The target was superoxide dismutase [Cu-Zn] 1 from Salmonella typhimurium.

Target sequence: ENTLTVKMNDALSSGTGENIGEITVSETPYGLLFTPHLNGLTPGIHGFHVHTNPSCMPGMKDGKEVPALMAGGHLDPEKTGKHLGPYNDKGHLGDLPGLVVNADGTATYPLLAPRLKSLSELKGHSLMIHKGGDNYSDKPAPLGGGGARFACGVIEK

Starting nanobody, numbered sequentially rather than by an antibody scheme: EVQLVESGGGLVQAGGSLRLSCAASGFTSSNYEMDWYRQAPGKQRVVVASIRIFDTTYYSNSVKGRFTISRDNAKNTVYLQMNSLKPEDTAVYYCAASEYDYYRDTYKDYWGQGTQVTVSS

Predicted structure:
Amino acid sequence: ENTLTVKMNDALSSGTGENIGEITVSETPYGLLFTPHLNGLTPGIHGFHVHTNPSCMPGMKDGKEVPALMAGGHLDPEKTGKHLGPYNDKGHLGDLPGLVVNADGTATYPLLAPRLKSLSELKGHSLMIHKGGDNYSDKPAPLGGGGARFACGVIEK
Amino acid sequence: EVQLVESGGGLVQAGGSLRLSCAASGFTSSNYEMDWYRQAPGKQRVVVASIRIFDTTYYSNSVKGRFTISRDNAKNTVYLQMNSLKPEDTAVYYCAASEYDYYRDTYKDYWGQGTQVTVSS
């Protein structure tokens, strides 16, 4: 079976926090299927994206330690510069369907990302779960309104 | 002051090779994503190759297998080795450096002036 498993950990200003589970990714004829097995999340929909760099380490910005800053921005190899959600080829390639978190704080519902076809497209990047949601737009808030980085996992090369 | 200076462009026959250089000053280029873009006459400027801060690379489909991006940290210089050149590779080639803007979750780009590459048939 051709699959890839990404360990997900809390993203803290001090570094990598506790493990919250993992996300398994598999190839399908319709795109990459992300199957989460996570806990410790707030219920609802969270912004969920592939980030450019294979690092979840914090960094400094304006005198503050920022969680997972070294991951960089949403994967955007074609330099579109736009947050348009997972079904629009004019925006970030790394923009995925929102992560669904159950009332008990677990995430178990699979997500299909139709613009990503091969596991090799994920290697050397990172997965990021944001505290807020994702309306697949840069309005009213940039990057779908996801805000702060809650959890992160490095996708091994 | 951040500066990027491209060199190495010129006229070359189809099938030939060129190596472009991008000399960086005012910053340490290994701390930045460094990109090569090109702009053909009448076309939009598009990215053709990138080298990121952890040395992962990206190539557009039009150049994959023919172009290689690299950097020499001792010289603070980024290169684009262009092999098997075709007339459609004719363009002004630009070097760019990207600085991450956390608040917008985007990159701020710095640009060189460009260097002309002309591939004759």
């Amino acid at each position: 079976e051709n699959t890839l498993t990404v360990k997900m950990n809390d993203a803290l200003s001090s570094g990598t926090g506790e493990n919250i589970g993992e996300i398994t990714v598999s190839e399908t004829p319709y795109g990459l299927l992300f199957t989460p097995h996570l806990n410790g999340l707030t219920p609802g929909i969270h912004g969920f994206h592939v980030h450019t760099n294979p690092s979840c380490m914090p960094g400094m910005k304006d005198g503050k330690e920022v969680p997972a800053l070294m991951a960089g921005g949403h994967l955007d190899p074609e330099k579109t510069g736009k947050h348009l959600g997972p079904y629009n080829d004019k925006g970030h390639l790394g923009d995925l369907p929102g992560l669904v978190v159950n009332a008990d704080g677990t995430a178990t519902y699979p997500l299909l990302a139709p613009r990503l076809k091969s596991l090799s497209e994920l290697k050397g990047h990172s997965l990021m779960i944001h505290k807020g949601g994702d309306n697949y737009s840069d309005k009213p808030a940039p990057l779908g309104g996801g805000g702060a980085r809650f959890a992160c996992g490095v996708i091994e090369k | 002051e951040v500066q990027l200076v491209e060199s190495g462009g010129g006229l070359v026959q189809a099938g030939g090779s060129l190596r472009l250089s991008c000399a960086a000053s005012g910053f340490t280029s290994s701390n930045y994503e460094m990109d090569w873009y090109r702009q053909a006459p009448g076309k939009q400027r598009v990215v053709v190759a990138s080298i990121r801060i952890f040395d992962t690379t990206y190539y557009s489909n039009s150049v994959k297998g023919r172009f290689t991006i690299s950097r020499d940290n001792a010289k603070n210089t980024v290169y684009l080795q262009m092999n098997s050149l075709k007339p459609e590779d004719t363009a002004v080639y630009y070097c760019a450096a990207s600085e991450y803007d956390y608040y917008r979750d985007t990159y701020k780009d710095y640009w060189g002036q460009g260097t002309q590459v002309t591939v004759s048939s």

All structures and binding effects here are model predictions, and experiments might show something different.

The first mutant, E33D/Y100M, scored far below the starting design, which remained the template. Binder E33 in CDR1 had formed a salt bridge with target K79, while Y100 in CDR3 had rested against target L69, G72 and G73 and hydrogen-bonded to R149. The mutant could not be placed reliably, and neither replacement could be blamed alone.

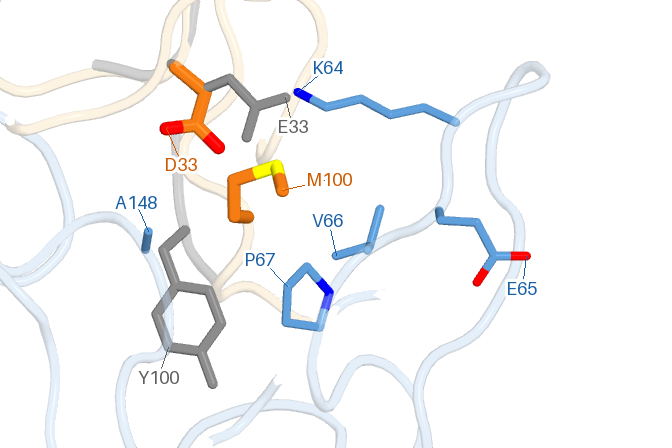
E33D/Y100M near target K64, E65, V66 and P67, with the old binder overlaid on the new pose (old side chains gray, new ones orange, target residues blue). In every panel, a dashed line is a polar contact in that particular model; the description keeps to bonds found in a majority of the models.

E33W/D35W was predicted to weaken binding greatly. Both binder carboxylates had paired with target K79, and without them no dependable pose emerged. Tryptophan is bulky and uncharged, so lost attraction to the lysine, crowding, or both may have been responsible.

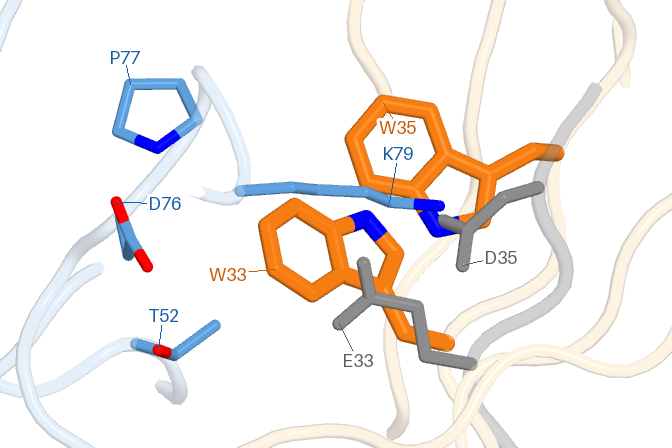
E33W/D35W with target T52, D76, P77 and K79.

The CDR2 mutant F54N/Y58I was expected to be a much weaker binder. Binder F54 had covered target N53, P54, S55 and M70, and binder Y58 had leaned on target P77 while hydrogen-bonding to E78. With both rings gone, the nanobody's position became uncertain.

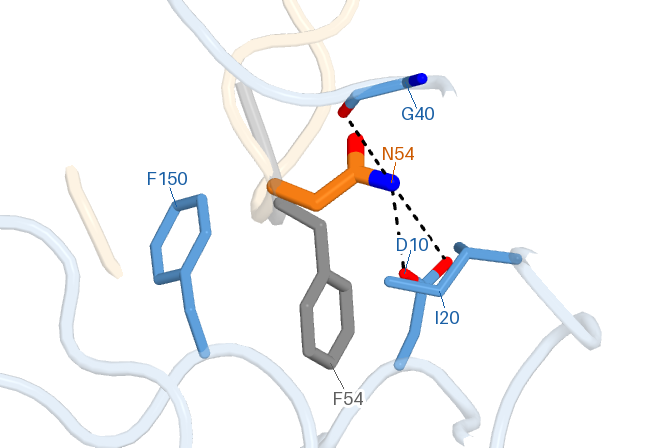
F54N near target D10, I20, G40 and F150, with the old binder overlaid on the new pose.

F54T alone scored far below the template and also left the pose unresolved. A small polar side chain probably could not replace the broad nonpolar face that phenylalanine had presented to target P54, M70 and their neighbours.

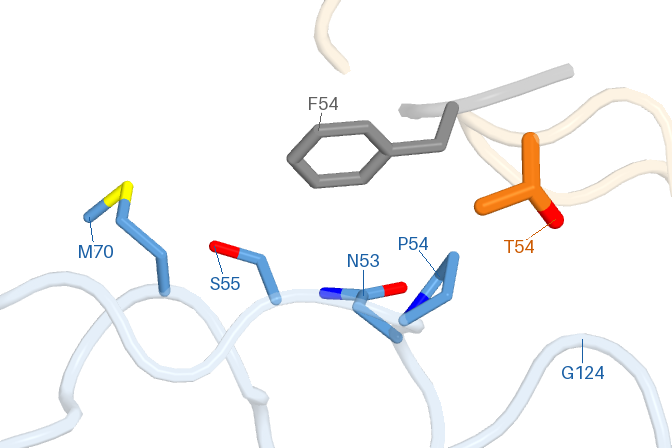
F54T with target N53, P54, S55 and M70.

D105G, in CDR3, was predicted to strengthen binding and became the template. The aspartate had made a hydrogen bond to target H74, a salt bridge with R149 and contact with L143. Glycine only grazed L143, and binder Y100 lost contact with target L69. These losses did not explain the gain, although glycine may have relaxed the loop or avoided the cost of stripping water from a charge.

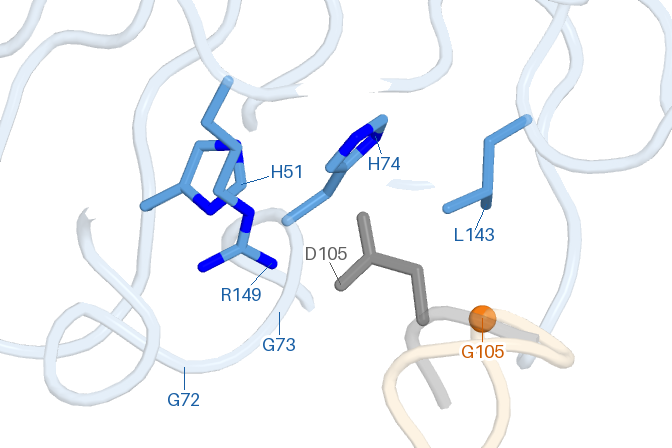
D105G with target H74, L143 and R149.

R52Y was expected to help, and it was carried forward. The binder's arginine had lain against target T52, whereas tyrosine reached both T52 and H125. Binder T56 also gained a hydrogen bond to the backbone of target G124. A flat ring may have seated CDR2 better here than a flexible, charged chain.

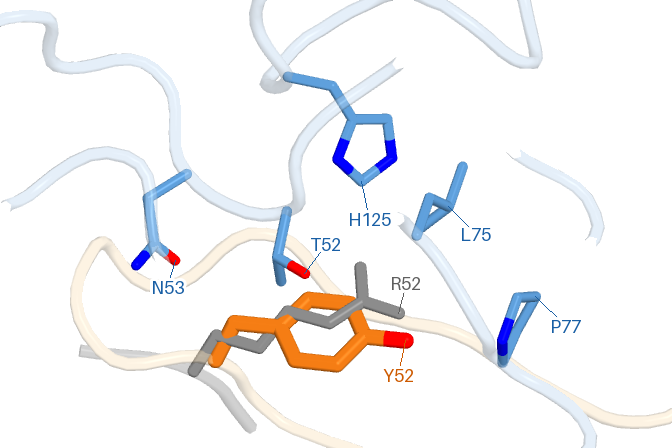
R52Y with target T52, N53, L75, P77 and H125.

D55G/G105D scored about level with the template and was not kept. Binder D55 had lacked a steady partner, and glycine there only brushed target K157. The restored D105 met target L143 without recovering its earlier polar bonds. Binder Y37 and S98 gained hydrogen bonds to target K79, but packing against target E78 and N53 was reduced, so gains and losses may have cancelled.

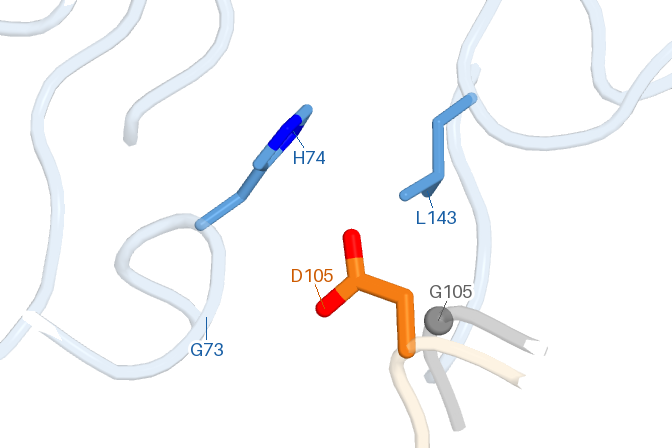
G105D with target G73, H74 and L143.

Y58M was predicted to weaken binding sharply. Methionine kept the tyrosine's contact with target P77 and added L75 and H125, but lost its hydrogen bond to E78. The pose shifted, separating binder Y52 from target H125 and breaking the bond from binder T56 to target G124. The tyrosine's ring and hydroxyl therefore seemed to hold CDR2 in register.

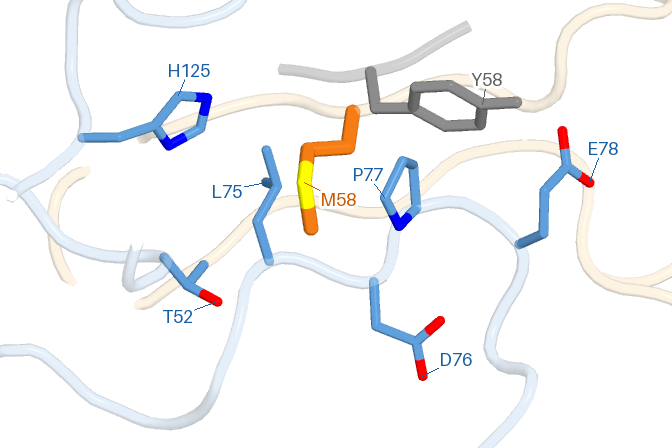
Y58M with target L75, P77, E78 and H125.

S98R/E99L was expected to be a stronger binder and became the template. Binder S98 had scarcely reached target K79, whereas arginine lay against it despite their like charges, and binder S50 gained a hydrogen bond to that lysine. Position 99 had no steady target contact before or after, so the contacts did not reveal which replacement helped.

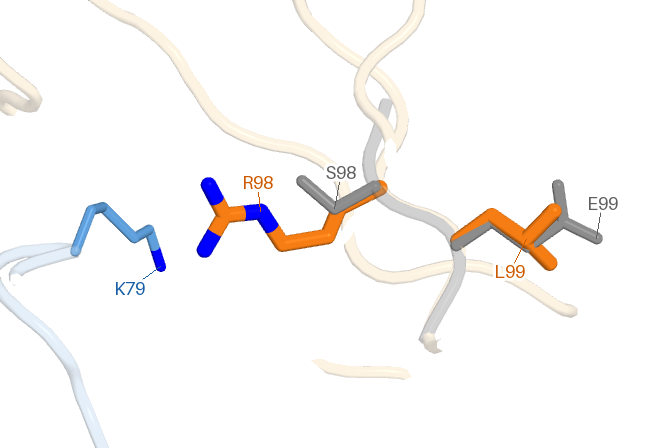
S98R/E99L with target K79.

N31D/K108Y left predicted binding essentially unchanged and was set aside. Neither binder position engaged the target steadily in either form. Elsewhere, binder Y103 gained contact with target D62, while CDR2 gave up some contact with target K157 and H125.

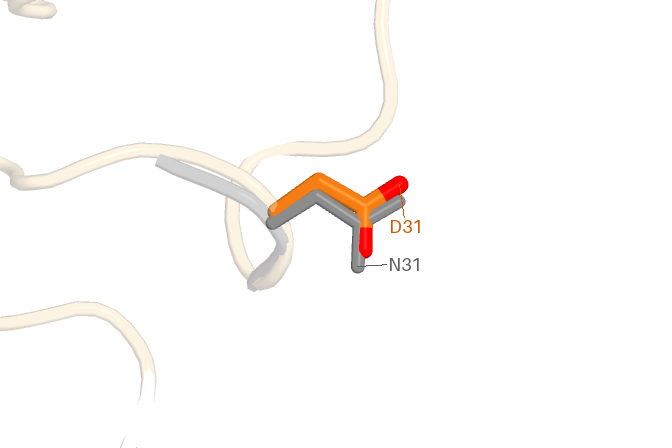
N31D, with no target residue close enough to be drawn.

Y100H scored on a par with the template, which was retained. Histidine lost the tyrosine's contact with target G72 and G73, but binder Y102 took over that surface and binder D101 formed a salt bridge with target K61. Neighbours in the loop apparently compensated.

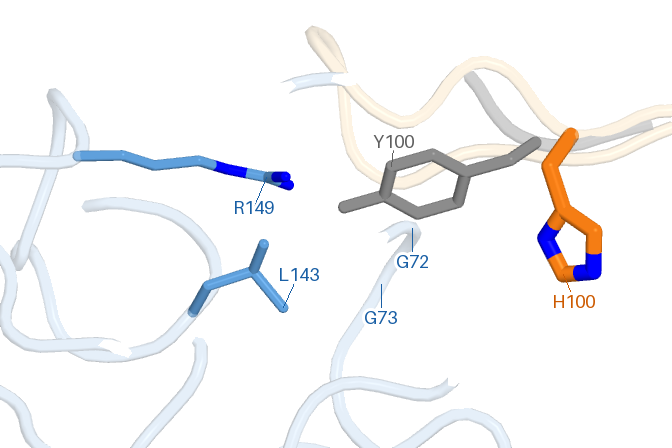
Y100H with target G72, G73, L143 and R149.

Y100F was expected neither to help nor to hurt, and tyrosine stayed. Phenylalanine covered target G72 and G73 as tyrosine had. Glycines leave their backbone open to a flat ring, and the hydroxyl appeared dispensable in this template.

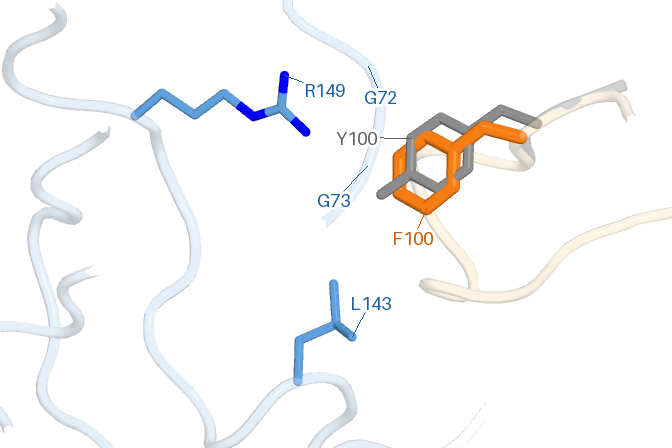
Y100F with target G72, G73, L143 and R149.

For T56G/Y100V, the prediction was much weaker binding. Glycine gave up the threonine's hydrogen bond to target G124 and its packing against G124 and H125, while valine lost target G72 and G73. Binder Y52 and Y58 also lost their respective links to target H125 and E78. CDR3 gained the same substitute contacts as in the neutral Y100H mutant, which hinted at damage in CDR2, but T56G was never tested alone.

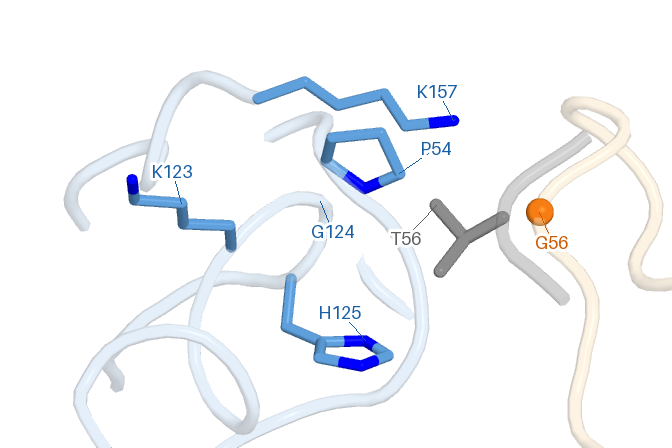
T56G with target P54, K123, G124, H125 and K157.

S29F/R98S scored slightly above the template and took its place. Binder position 29 made no steady target contact either way. Restoring S98 removed a positive charge beside target K79, plausibly easing repulsion, though binder S50 lost its bond to that lysine. Binder Y100 and Y107 regained hydrogen bonds to target R149 and the G73 backbone, respectively. The small gain could not be assigned to either replacement.

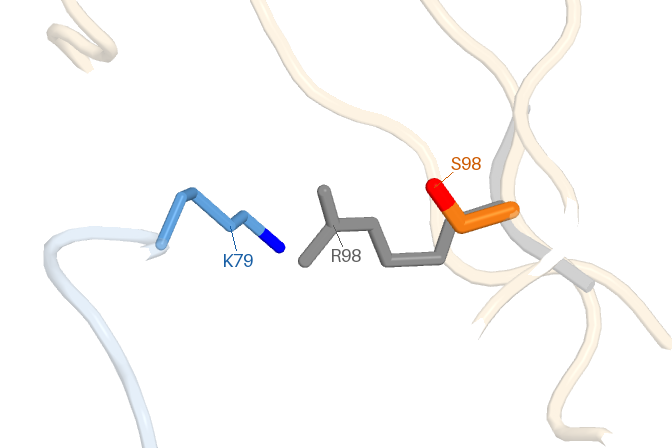
R98S with target K79.

N31D/G105D was expected to hurt. Binder position 31 still had no steady partner, while D105 pressed against target L143, which glycine had only skimmed. Binder Y103 gained a hydrogen bond to target D62, but Y107 lost its bond to target G73, and framework residues Y37 and V47 lost contact with target K79 and E78, respectively.

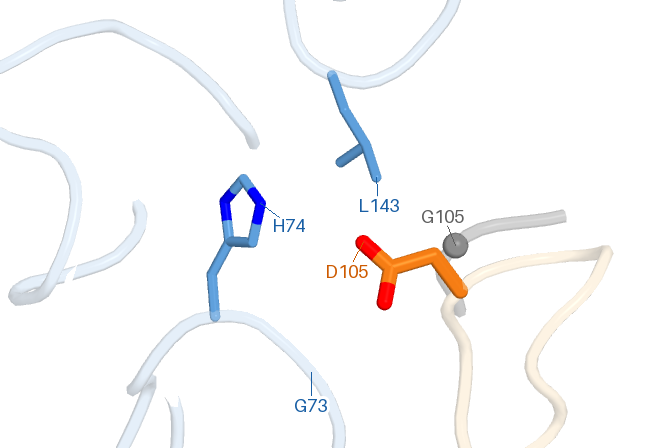
G105D with target G73, H74 and L143.

L99E/G105D scored below the template. Neither leucine nor glutamate at binder position 99 held the target steadily. Once more D105 met target L143, while the bond from binder Y107 to target G73 and some framework packing disappeared. The repetition pointed to the shared aspartate, although its neutral result alongside D55G suggested that the cost depended on context.

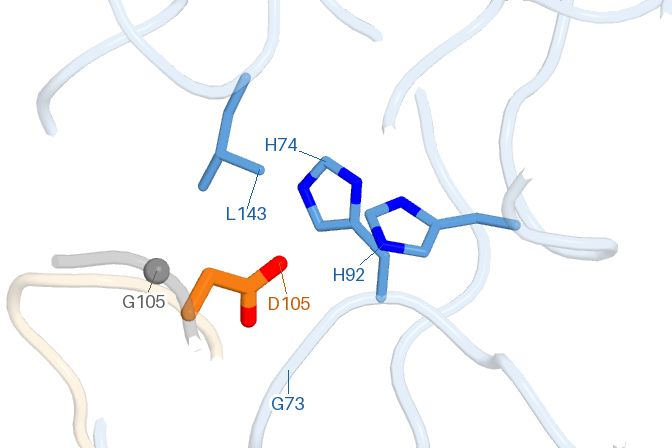
G105D with target G73, H74, H92 and L143.

G105K was predicted to weaken binding severely. Glycine had sat just within reach of target L143, and with lysine no trustworthy pose was found. A long, positive side chain may have been hard to fit there, particularly near target R149, or the loop may have needed glycine's flexibility.

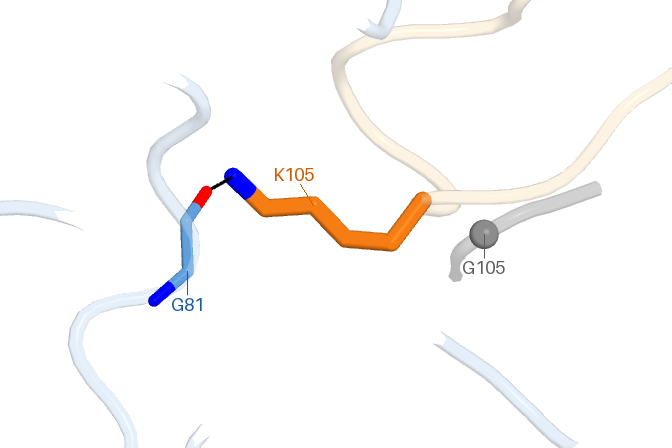
G105K near target G81, with the old binder overlaid on the new pose.

Y100S/Y107K was expected to be a far weaker binder. Serine made only glancing contact with target G72, G73 and R149, which Y100 had engaged, and lysine lost the hydrogen bond from Y107 to the target backbone. The pose shifted, and framework packing against target E78 and K79 was lost. Removing both rings probably left CDR3 poorly supported, though their separate contributions were unresolved.

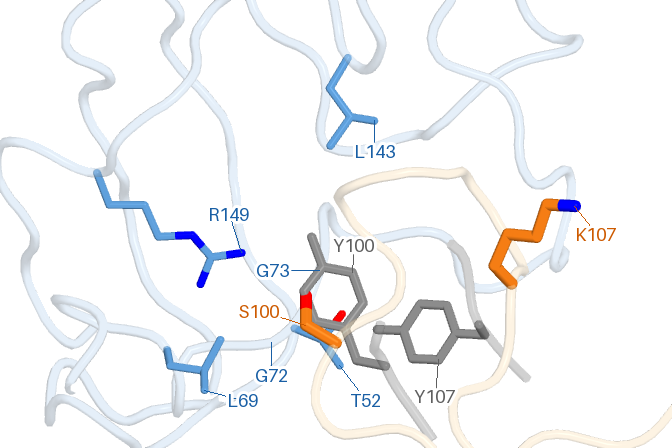
Y100S/Y107K with target L69, G72, G73 and R149.

Y102M scored below the template and was not adopted. Methionine preserved the tyrosine's contacts with target V66 and L69 but not with R149, and binder Y37 lost contact with target K79. A new salt bridge from binder D101 to target K61 apparently did not compensate. The broad ring may have been better at spanning both the nonpolar patch and the arginine.

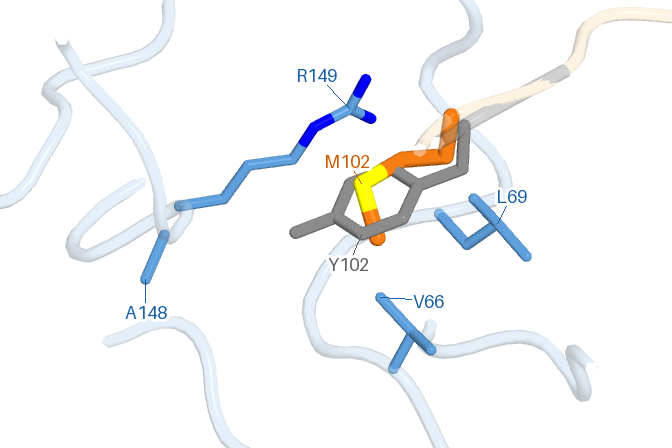
Y102M with target V66, L69, A148 and R149.

The best design overall carried S29F/R52Y/E99L/D105G. It scored far above the starting nanobody, and its interface was predicted with confidence.

Final sequence: EVQLVESGGGLVQAGGSLRLSCAASGFTFSNYEMDWYRQAPGKQRVVVASIYIFDTTYYSNSVKGRFTISRDNAKNTVYLQMNSLKPEDTAVYYCAASLYDYYRGTYKDYWGQGTQVTVSS

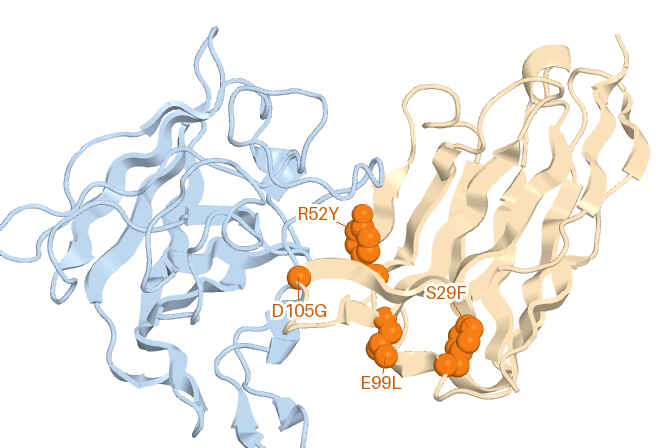
The whole final complex, with the target pale blue, the binder pale orange and the side chains that differ from the start as orange spheres.

Against this target, the predictions favored an aromatic CDR2. Binder Y52 lay against target T52 and H125, binder F54 covered target N53, P54, S55 and M70, and binder Y58 rested on target P77. Binder T56 added a hydrogen bond to the target's G124 backbone. Around target K79, the preferred arrangement was the binder's acidic E33 and D35, supported by framework Y37 and V47, although the acids were only ever replaced in double mutants.

In CDR3, the predictions favored glycine at 105 and tyrosine at 102, the latter against target V66, L69 and R149. Binder Y100 and Y107 engaged the target's backbone around G72 and G73, with position 100 tolerating phenylalanine or histidine. Binder F29 and L99 made no steady target contact, and their individual value remained unknown.

The changes to avoid, as modelled, were a small polar residue at binder position 54, methionine at 58 or 102, and lysine or, in most settings, aspartate at 105. Double replacements that disturbed the acidic pair, or removed the ring at 100 together with T56 or Y107, were also strongly disfavored.